Student: The target is an Escherichia transcriptional regulator of the FaeA/PapI family: MWKEENTGADICERILLWMVHQRFQYGKIFLRIQNIASAMNMTAREVREYLDILLLSGAVGCTPFSPGASELWFITESVSDFICSGRADECDL

The starting nanobody, numbered sequentially along its chain, is: QVQLQESGGGLVQPGGSLRLSCTASESLNSIVRMGWYRQISGKERELVARITLLANIIDYSDSVKGRFTITRDNTKNTVYLQMNSLKRGDTAVYYCNARTLRGGILNDIWGQGTQVTVSS

Predicted complex (target, then binder):
Amino acid sequence: MWKEENTGADICERILLWMVHQRFQYGKIFLRIQNIASAMNMTAREVREYLDILLLSGAVGCTPFSPGASELWFITESVSDFICSGRADECDL
Amino acid sequence: QVQLQESGGGLVQPGGSLRLSCTASESLNSIVRMGWYRQISGKERELVARITLLANIIDYSDSVKGRFTITRDNTKNTVYLQMNSLKRGDTAVYYCNARTLRGGILNDIWGQGTQVTVSS
Repeated sequence: MWKEENTGADICERILLWMVHQRFQYGKIFLRIQNIASAMNMTAREVREYLDILLLSGAVGCTPFSPGASELWFITESVSDFICSGRADECDL
Repeated sequence: QVQLQESGGGLVQPGGSLRLSCTASESLNSIVRMGWYRQISGKERELVARITLLANIIDYSDSVKGRFTITRDNTKNTVYLQMNSLKRGDTAVYYCNARTLRGGILNDIWGQGTQVTVSS
């Protein structure tokens, strides 16, 4: 049995792939940080650290800050284009 | 089905360098992560280095940080592992790994492995 380690990069991958799933299976483009945190079994503070890494890498974006609004996170066009290239049956846009 | 072709292993003296290559048989459109693991004789397979292709995020084990560098060539579906300042403890079989996403299902694909031996 191969040993898997949970690293910061591994956590970023899980978050990103979950967000991809939401976009293409359920049409959920914008995701509240609380929903991401719940899906990862993490607090919002914990998941935010990884979302910031993904943001800096260009894989996700966050909506502009608005008073009284929850943070909304989304996969970027570069990620959606990567997923859809050569996967036409998974991208029924 | 994606297949991986590894190359670049061999025998080297301590302090030397080797460069491993791993090429995927298909374009990267279904591959979300590539990397290198190694199995030191008598031990479990362990992470060496990997890169998420979606986000270009790189992860190294502590034992190789500063000595090994993973890079990718998007035009050739290839990742490289530059191994510098090699030590006897780096002797292992090195395996390329690719993680694929198809139909919402993740799969890990493994190469056959290449021997790296660090010995005087």

Tutor: All the structures and binding changes here are computed, not measured, and reflect how a model rates each variant's interface.

Student: What does L101Q in CDR3 do?

Tutor: Predicted affinity is essentially unchanged. The starting design has no reliable pose, and the glutamine only grazes the target's L17, V20, R87 and E90. The starting design remains the parent.

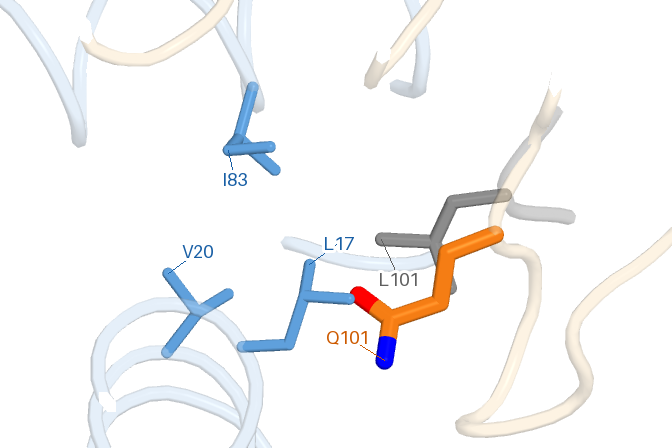
L101Q near target L17, V20 and I83, with the old side chain gray, the new one orange and target residues blue. Dashes in these pictures mark polar contacts in a single prediction; a bond that most other predictions lack is treated as absent in the text.

Student: And R99F, in the same loop?

Tutor: It scores below the parent and is dropped. The replacement trades a positive charge for an aromatic ring, but neither design settles into a trustworthy pose, so contacts cannot explain the difference.

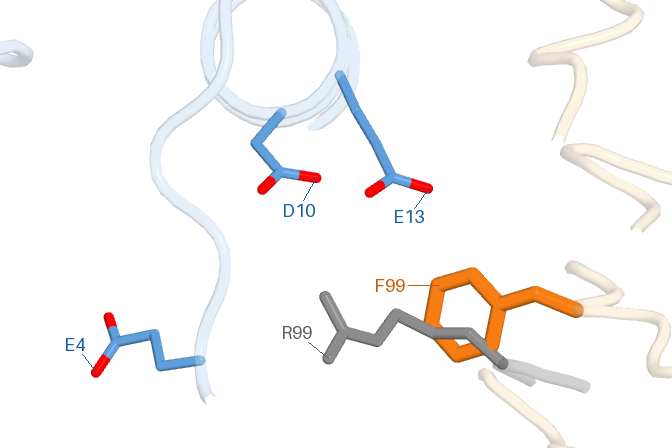
R99F with target E4, D10 and E13.

Student: What about L101Y?

Tutor: Predicted affinity is higher, and this variant becomes the parent. A defined pose now emerges, with Y101 resting against the target's V20, hydrogen bonding to H21 and making a backbone hydrogen bond with R87. Tyrosine offers a broad ring and a polar tip, which may suit this partly nonpolar, partly polar spot better than leucine or glutamine does.

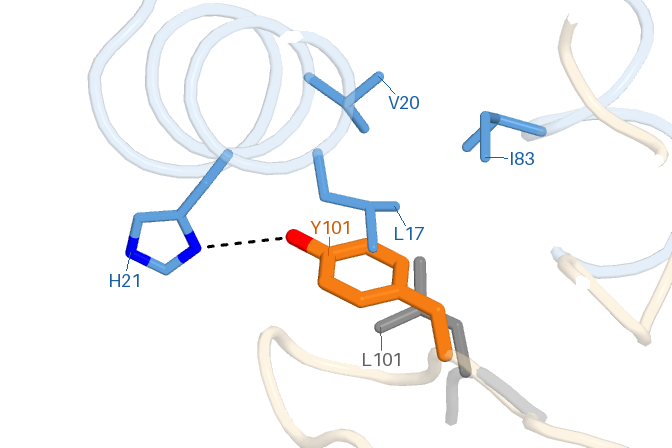
L101Y with target L17, V20, H21 and I83.

Student: How does L54Y in CDR2 fare?

Tutor: It is a far poorer predicted binder, so leucine stays. The binder's L54 nestles among the target's L16, L17, F82 and I83, a hydrophobic patch formed by helices. With tyrosine, the pose becomes uncertain. The ring is probably too bulky, or its hydroxyl too polar, for that space.

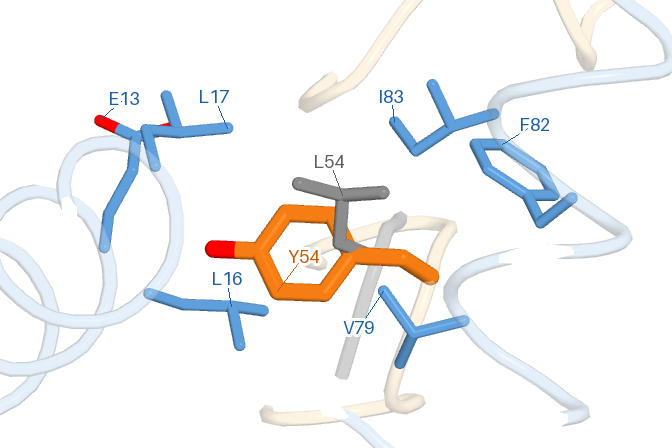
L54Y with target E13, L16, L17, V79, F82 and I83.

Student: What happens with I31Q+L54I?

Tutor: The pair is computed to be favorable, and both replacements join Y101 in the parent. In CDR1, I31 brushes the target's F82 and R87, while Q31 brushes only F82. I54 keeps target L16, F82 and I83 but exchanges L17 for V79. Nearby, the binder's A55 gains a backbone hydrogen bond to target S57, and the binder's I57 leaves target A9. This variant alone cannot tell us which replacement matters.

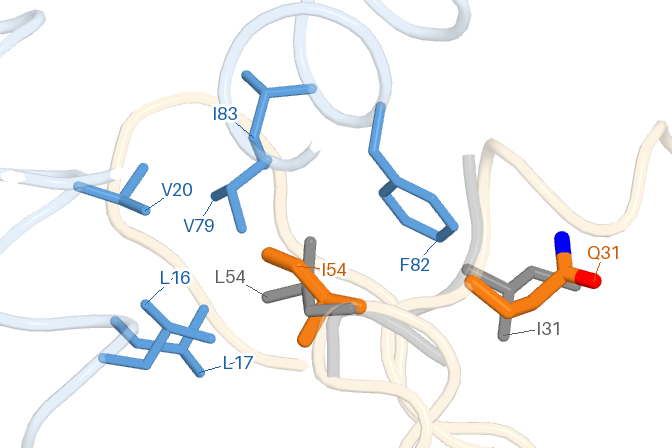
I31Q+L54I with target L16, L17, V20, V79, F82 and I83.

Student: And N29S+Q31I, both in CDR1?

Tutor: Together they are predicted to weaken binding, and neither is kept. N29 hydrogen bonds to the target's S85, whereas the shorter serine only skims F82, S85 and R87. Position 31 touches F82 lightly either way, and the binder's R50 loses its hydrogen bond to target T7. The lost hydrogen bonds are a plausible cause, but the two replacements cannot be separated.

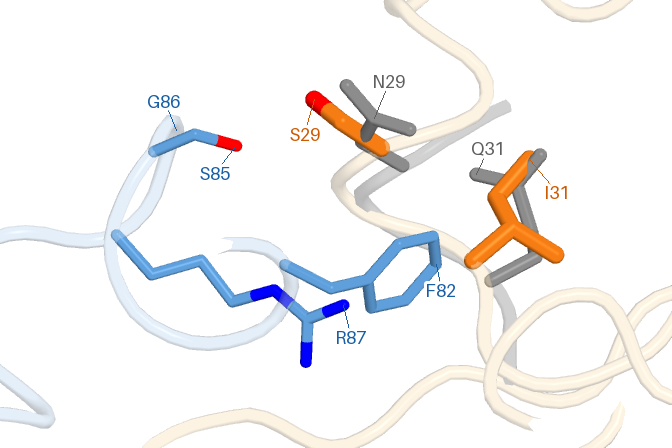
N29S+Q31I with target F82, S85, G86 and R87.

Student: What does I57L in CDR2 change?

Tutor: It scores about level with the parent, which stays. Leucine keeps isoleucine's contact with the target's C12 and adds I53. Elsewhere, the binder's D59 comes to rest against target T7, while R50 loses its salt bridge to target D10. The gains and the loss may cancel.

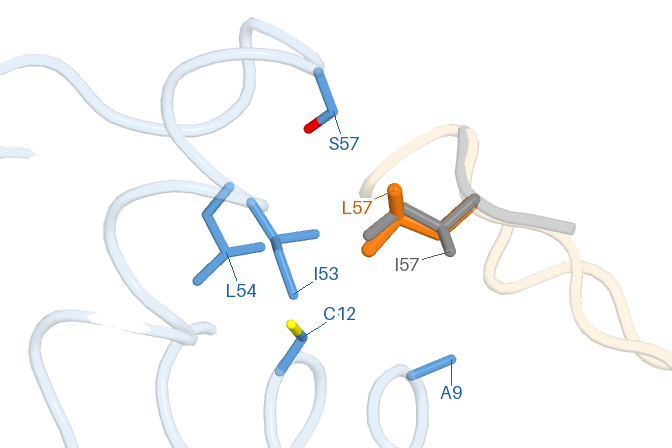
I57L with target A9, C12, I53, L54 and S57.

Student: What if I54L restores the original leucine?

Tutor: Predicted affinity is lower, so isoleucine stays. Leucine touches the same target residues, L16, V79, F82 and I83, plus L17, and the binder's R102 gains a salt bridge to target E90. However, framework R45 leaves target W2, and A55 loses its backbone bond to target S57. Because Q31 is held constant, this isolates an advantage for isoleucine. Its branch close to the backbone may seat CDR2 better.

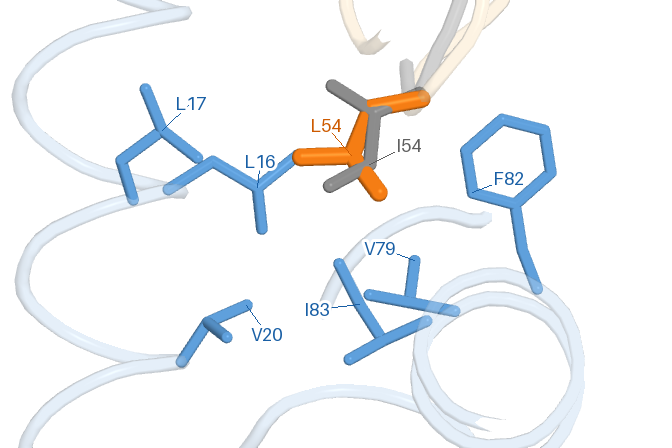
I54L with target L16, L17, V20, V79, F82 and I83.

Student: And A55W next door?

Tutor: That is computed to be unfavorable, and the parent keeps alanine. Tryptophan spreads over the target's C12, E13, L16, L54 and A59, and R102 forms salt bridges with target D89 and E90. But the backbone hydrogen bond to target S57 is gone. Holding the loop close enough for that bond may be worth more than covering extra surface.

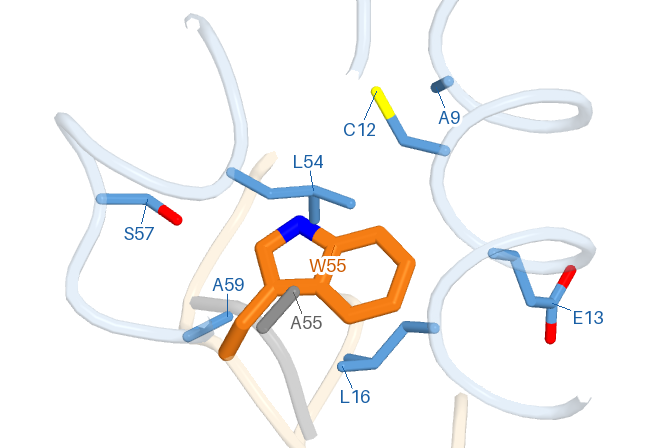
A55W with target A9, C12, E13, L16, L54, S57 and A59.

Student: R99K keeps the positive charge. How does it compare?

Tutor: It is a poorer predicted binder and is set aside. R99 forms salt bridges with the target's E4 and E13, while lysine holds only E13. Y101 also loses its packing against target L17. Arginine's broad, forked end probably spans these acids better. That preference fits the earlier phenylalanine result too, since a plain ring cannot form salt bridges.

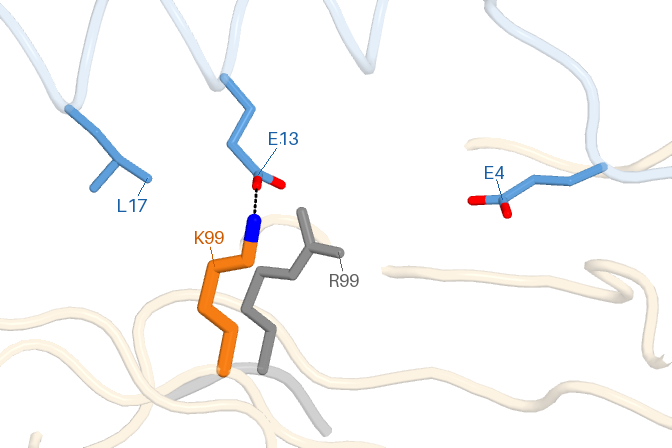
R99K with target E4, E13 and L17.

Student: What about D59L in CDR2?

Tutor: This variant scores below the parent, so aspartate remains. D59 hydrogen bonds to the target's T7 and lies against A9, and leucine keeps only the A9 contact. The binder also loses R33's salt bridge to target D10, R45's packing on W2 and R50's hydrogen bond to T7. Aspartate may help organize this polar region.

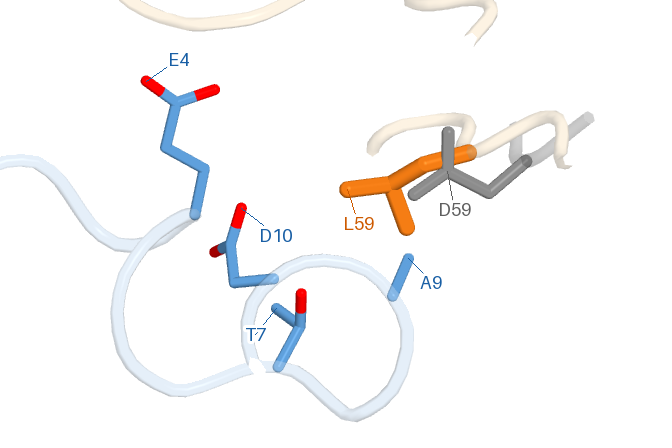
D59L with target E4, T7, A9 and D10.

Student: How does I54R do?

Tutor: Predicted affinity is much lower, and the replacement is rejected. Isoleucine sits among the target's L16, V79, F82 and I83, while arginine leaves no dependable pose. Burying a long, charged side chain there is likely costly. As with tyrosine, the patch seems to prefer something compact and nonpolar.

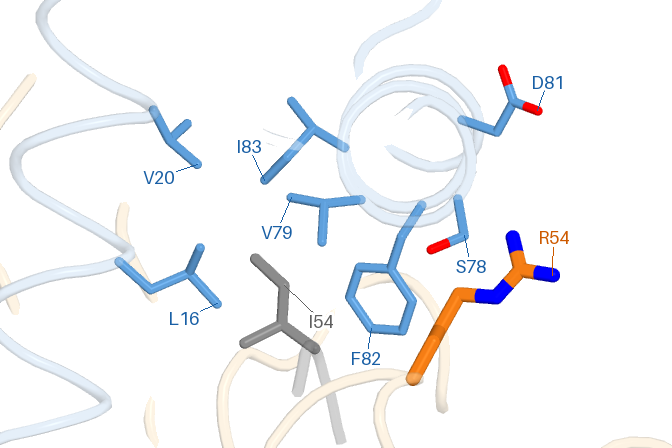
I54R laid onto the parent's pose, with target L16, V20, S78, V79, D81, F82 and I83.

Student: And R33N in CDR1?

Tutor: It is predicted to weaken binding sharply, so arginine stays. R33 forms salt bridges with the target's E4, D10 and E13, and also lies against E13. With the short, neutral asparagine, the model no longer places the nanobody with confidence. This suggests R33 is a main anchor on the acidic patch.

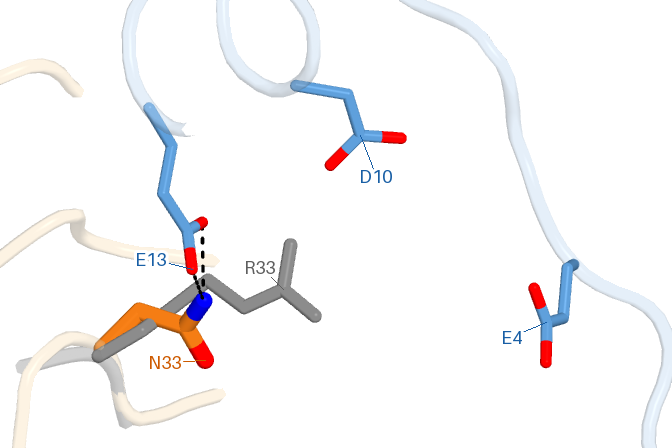
R33N with target E4, D10 and E13.

Student: What comes of I54L+I57V?

Tutor: The pair scores far below the parent and is discarded. Leucine retains target L16, V79, F82 and I83, but valine touches target A9 instead of C12, and A55 again loses its backbone bond to target S57. I54L alone has a smaller predicted cost, so shortening residue 57 appears to add to it, at least alongside leucine.

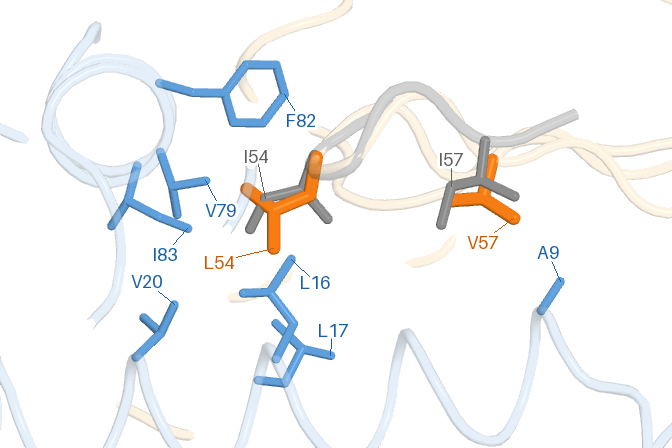
I54L+I57V with target A9, L16, L17, V20, V79, F82 and I83.

Student: What about R50P in CDR2?

Tutor: Predicted affinity hardly moves, and the parent is retained. R50 hydrogen bonds to the target's T7 and forms a salt bridge with D10, whereas proline makes no consistent contact. Meanwhile, R102 gains salt bridges to target D89 and E90. Those may compensate, or R50 may simply contribute less than its contacts suggest.

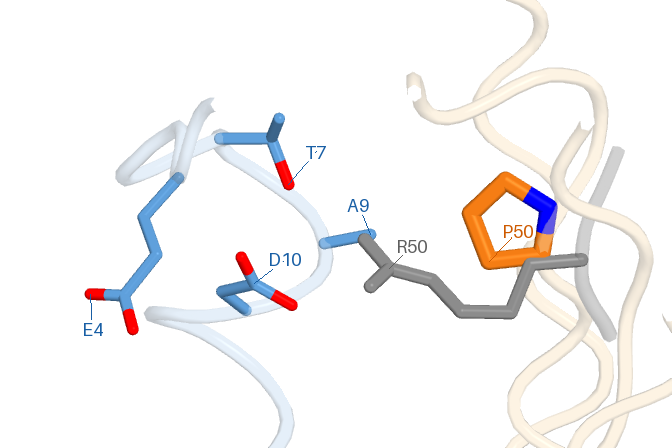
R50P with target E4, T7, A9 and D10.

Student: And L106T in CDR3?

Tutor: It is a much better predicted binder and becomes the parent. L106 packs against the target's L17, which threonine only brushes, and R102 gains salt bridges to target D89 and E90. A smaller, more polar residue may let CDR3 settle more favorably. Those bridges also appear with A55W and R50P without a predicted gain, though, so the contacts do not fully explain the size of this one.

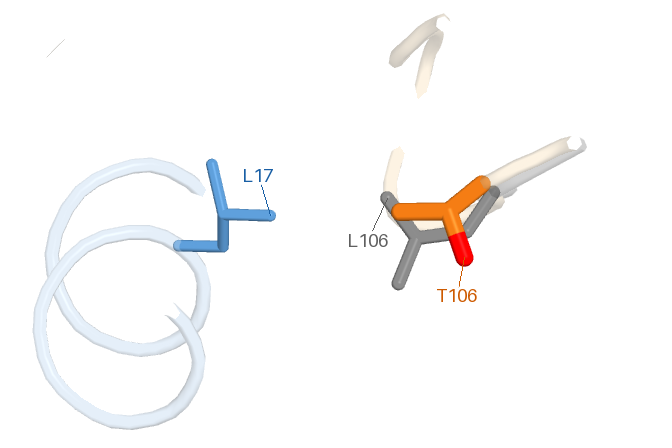
L106T with target L17.

Student: Which design comes out best overall?

Tutor: The one carrying I31Q+L54I+L101Y+L106T, which scores far above the start and has a confidently predicted interface: QVQLQESGGGLVQPGGSLRLSCTASESLNSQVRMGWYRQISGKERELVARITLIANIIDYSDSVKGRFTITRDNTKNTVYLQMNSLKRGDTAVYYCNARTYRGGITNDIWGQGTQVTVSS

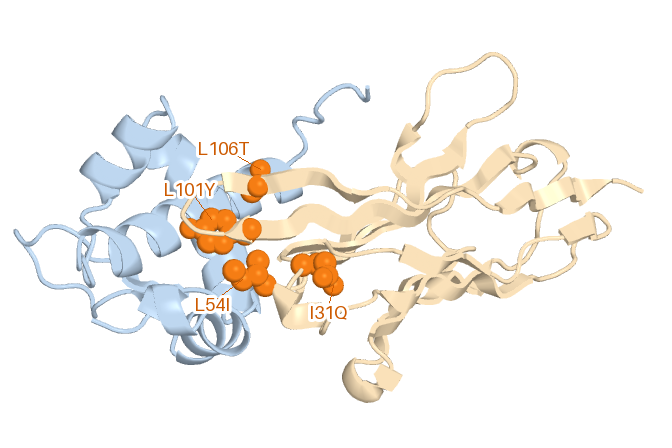
The whole final complex, with the target pale blue, the binder pale orange and side chains that differ from the start shown as orange spheres.

Student: So what does this target want from a binder?

Tutor: The predictions favor hydrophobic packing flanked by positive charge. The binder's position 54 wants a compact aliphatic residue, with isoleucine the best tried, against target L16, V79, F82 and I83. Position 101 favors tyrosine, which in the final design covers target L17, V20 and I83 and makes a backbone hydrogen bond with R87. Arginines at 33 and 99 serve the acidic patch around target E13, while R102 reaches target D89 and E90.

Around these, the predictions favor a small residue at 55 that preserves the backbone bond to target S57, isoleucine or leucine at 57, aspartate at 59 and threonine rather than leucine at 106. The case for N29 and Q31 is less certain, since they change only in pairs, and R50 appears replaceable.

Avoid aromatic bulk or charge at 54, tryptophan at 55, leucine at 59 and giving up the arginines at 33 and 99. Do not chase contacts for their own sake, since some side chains touch more of the target and still lower predicted affinity.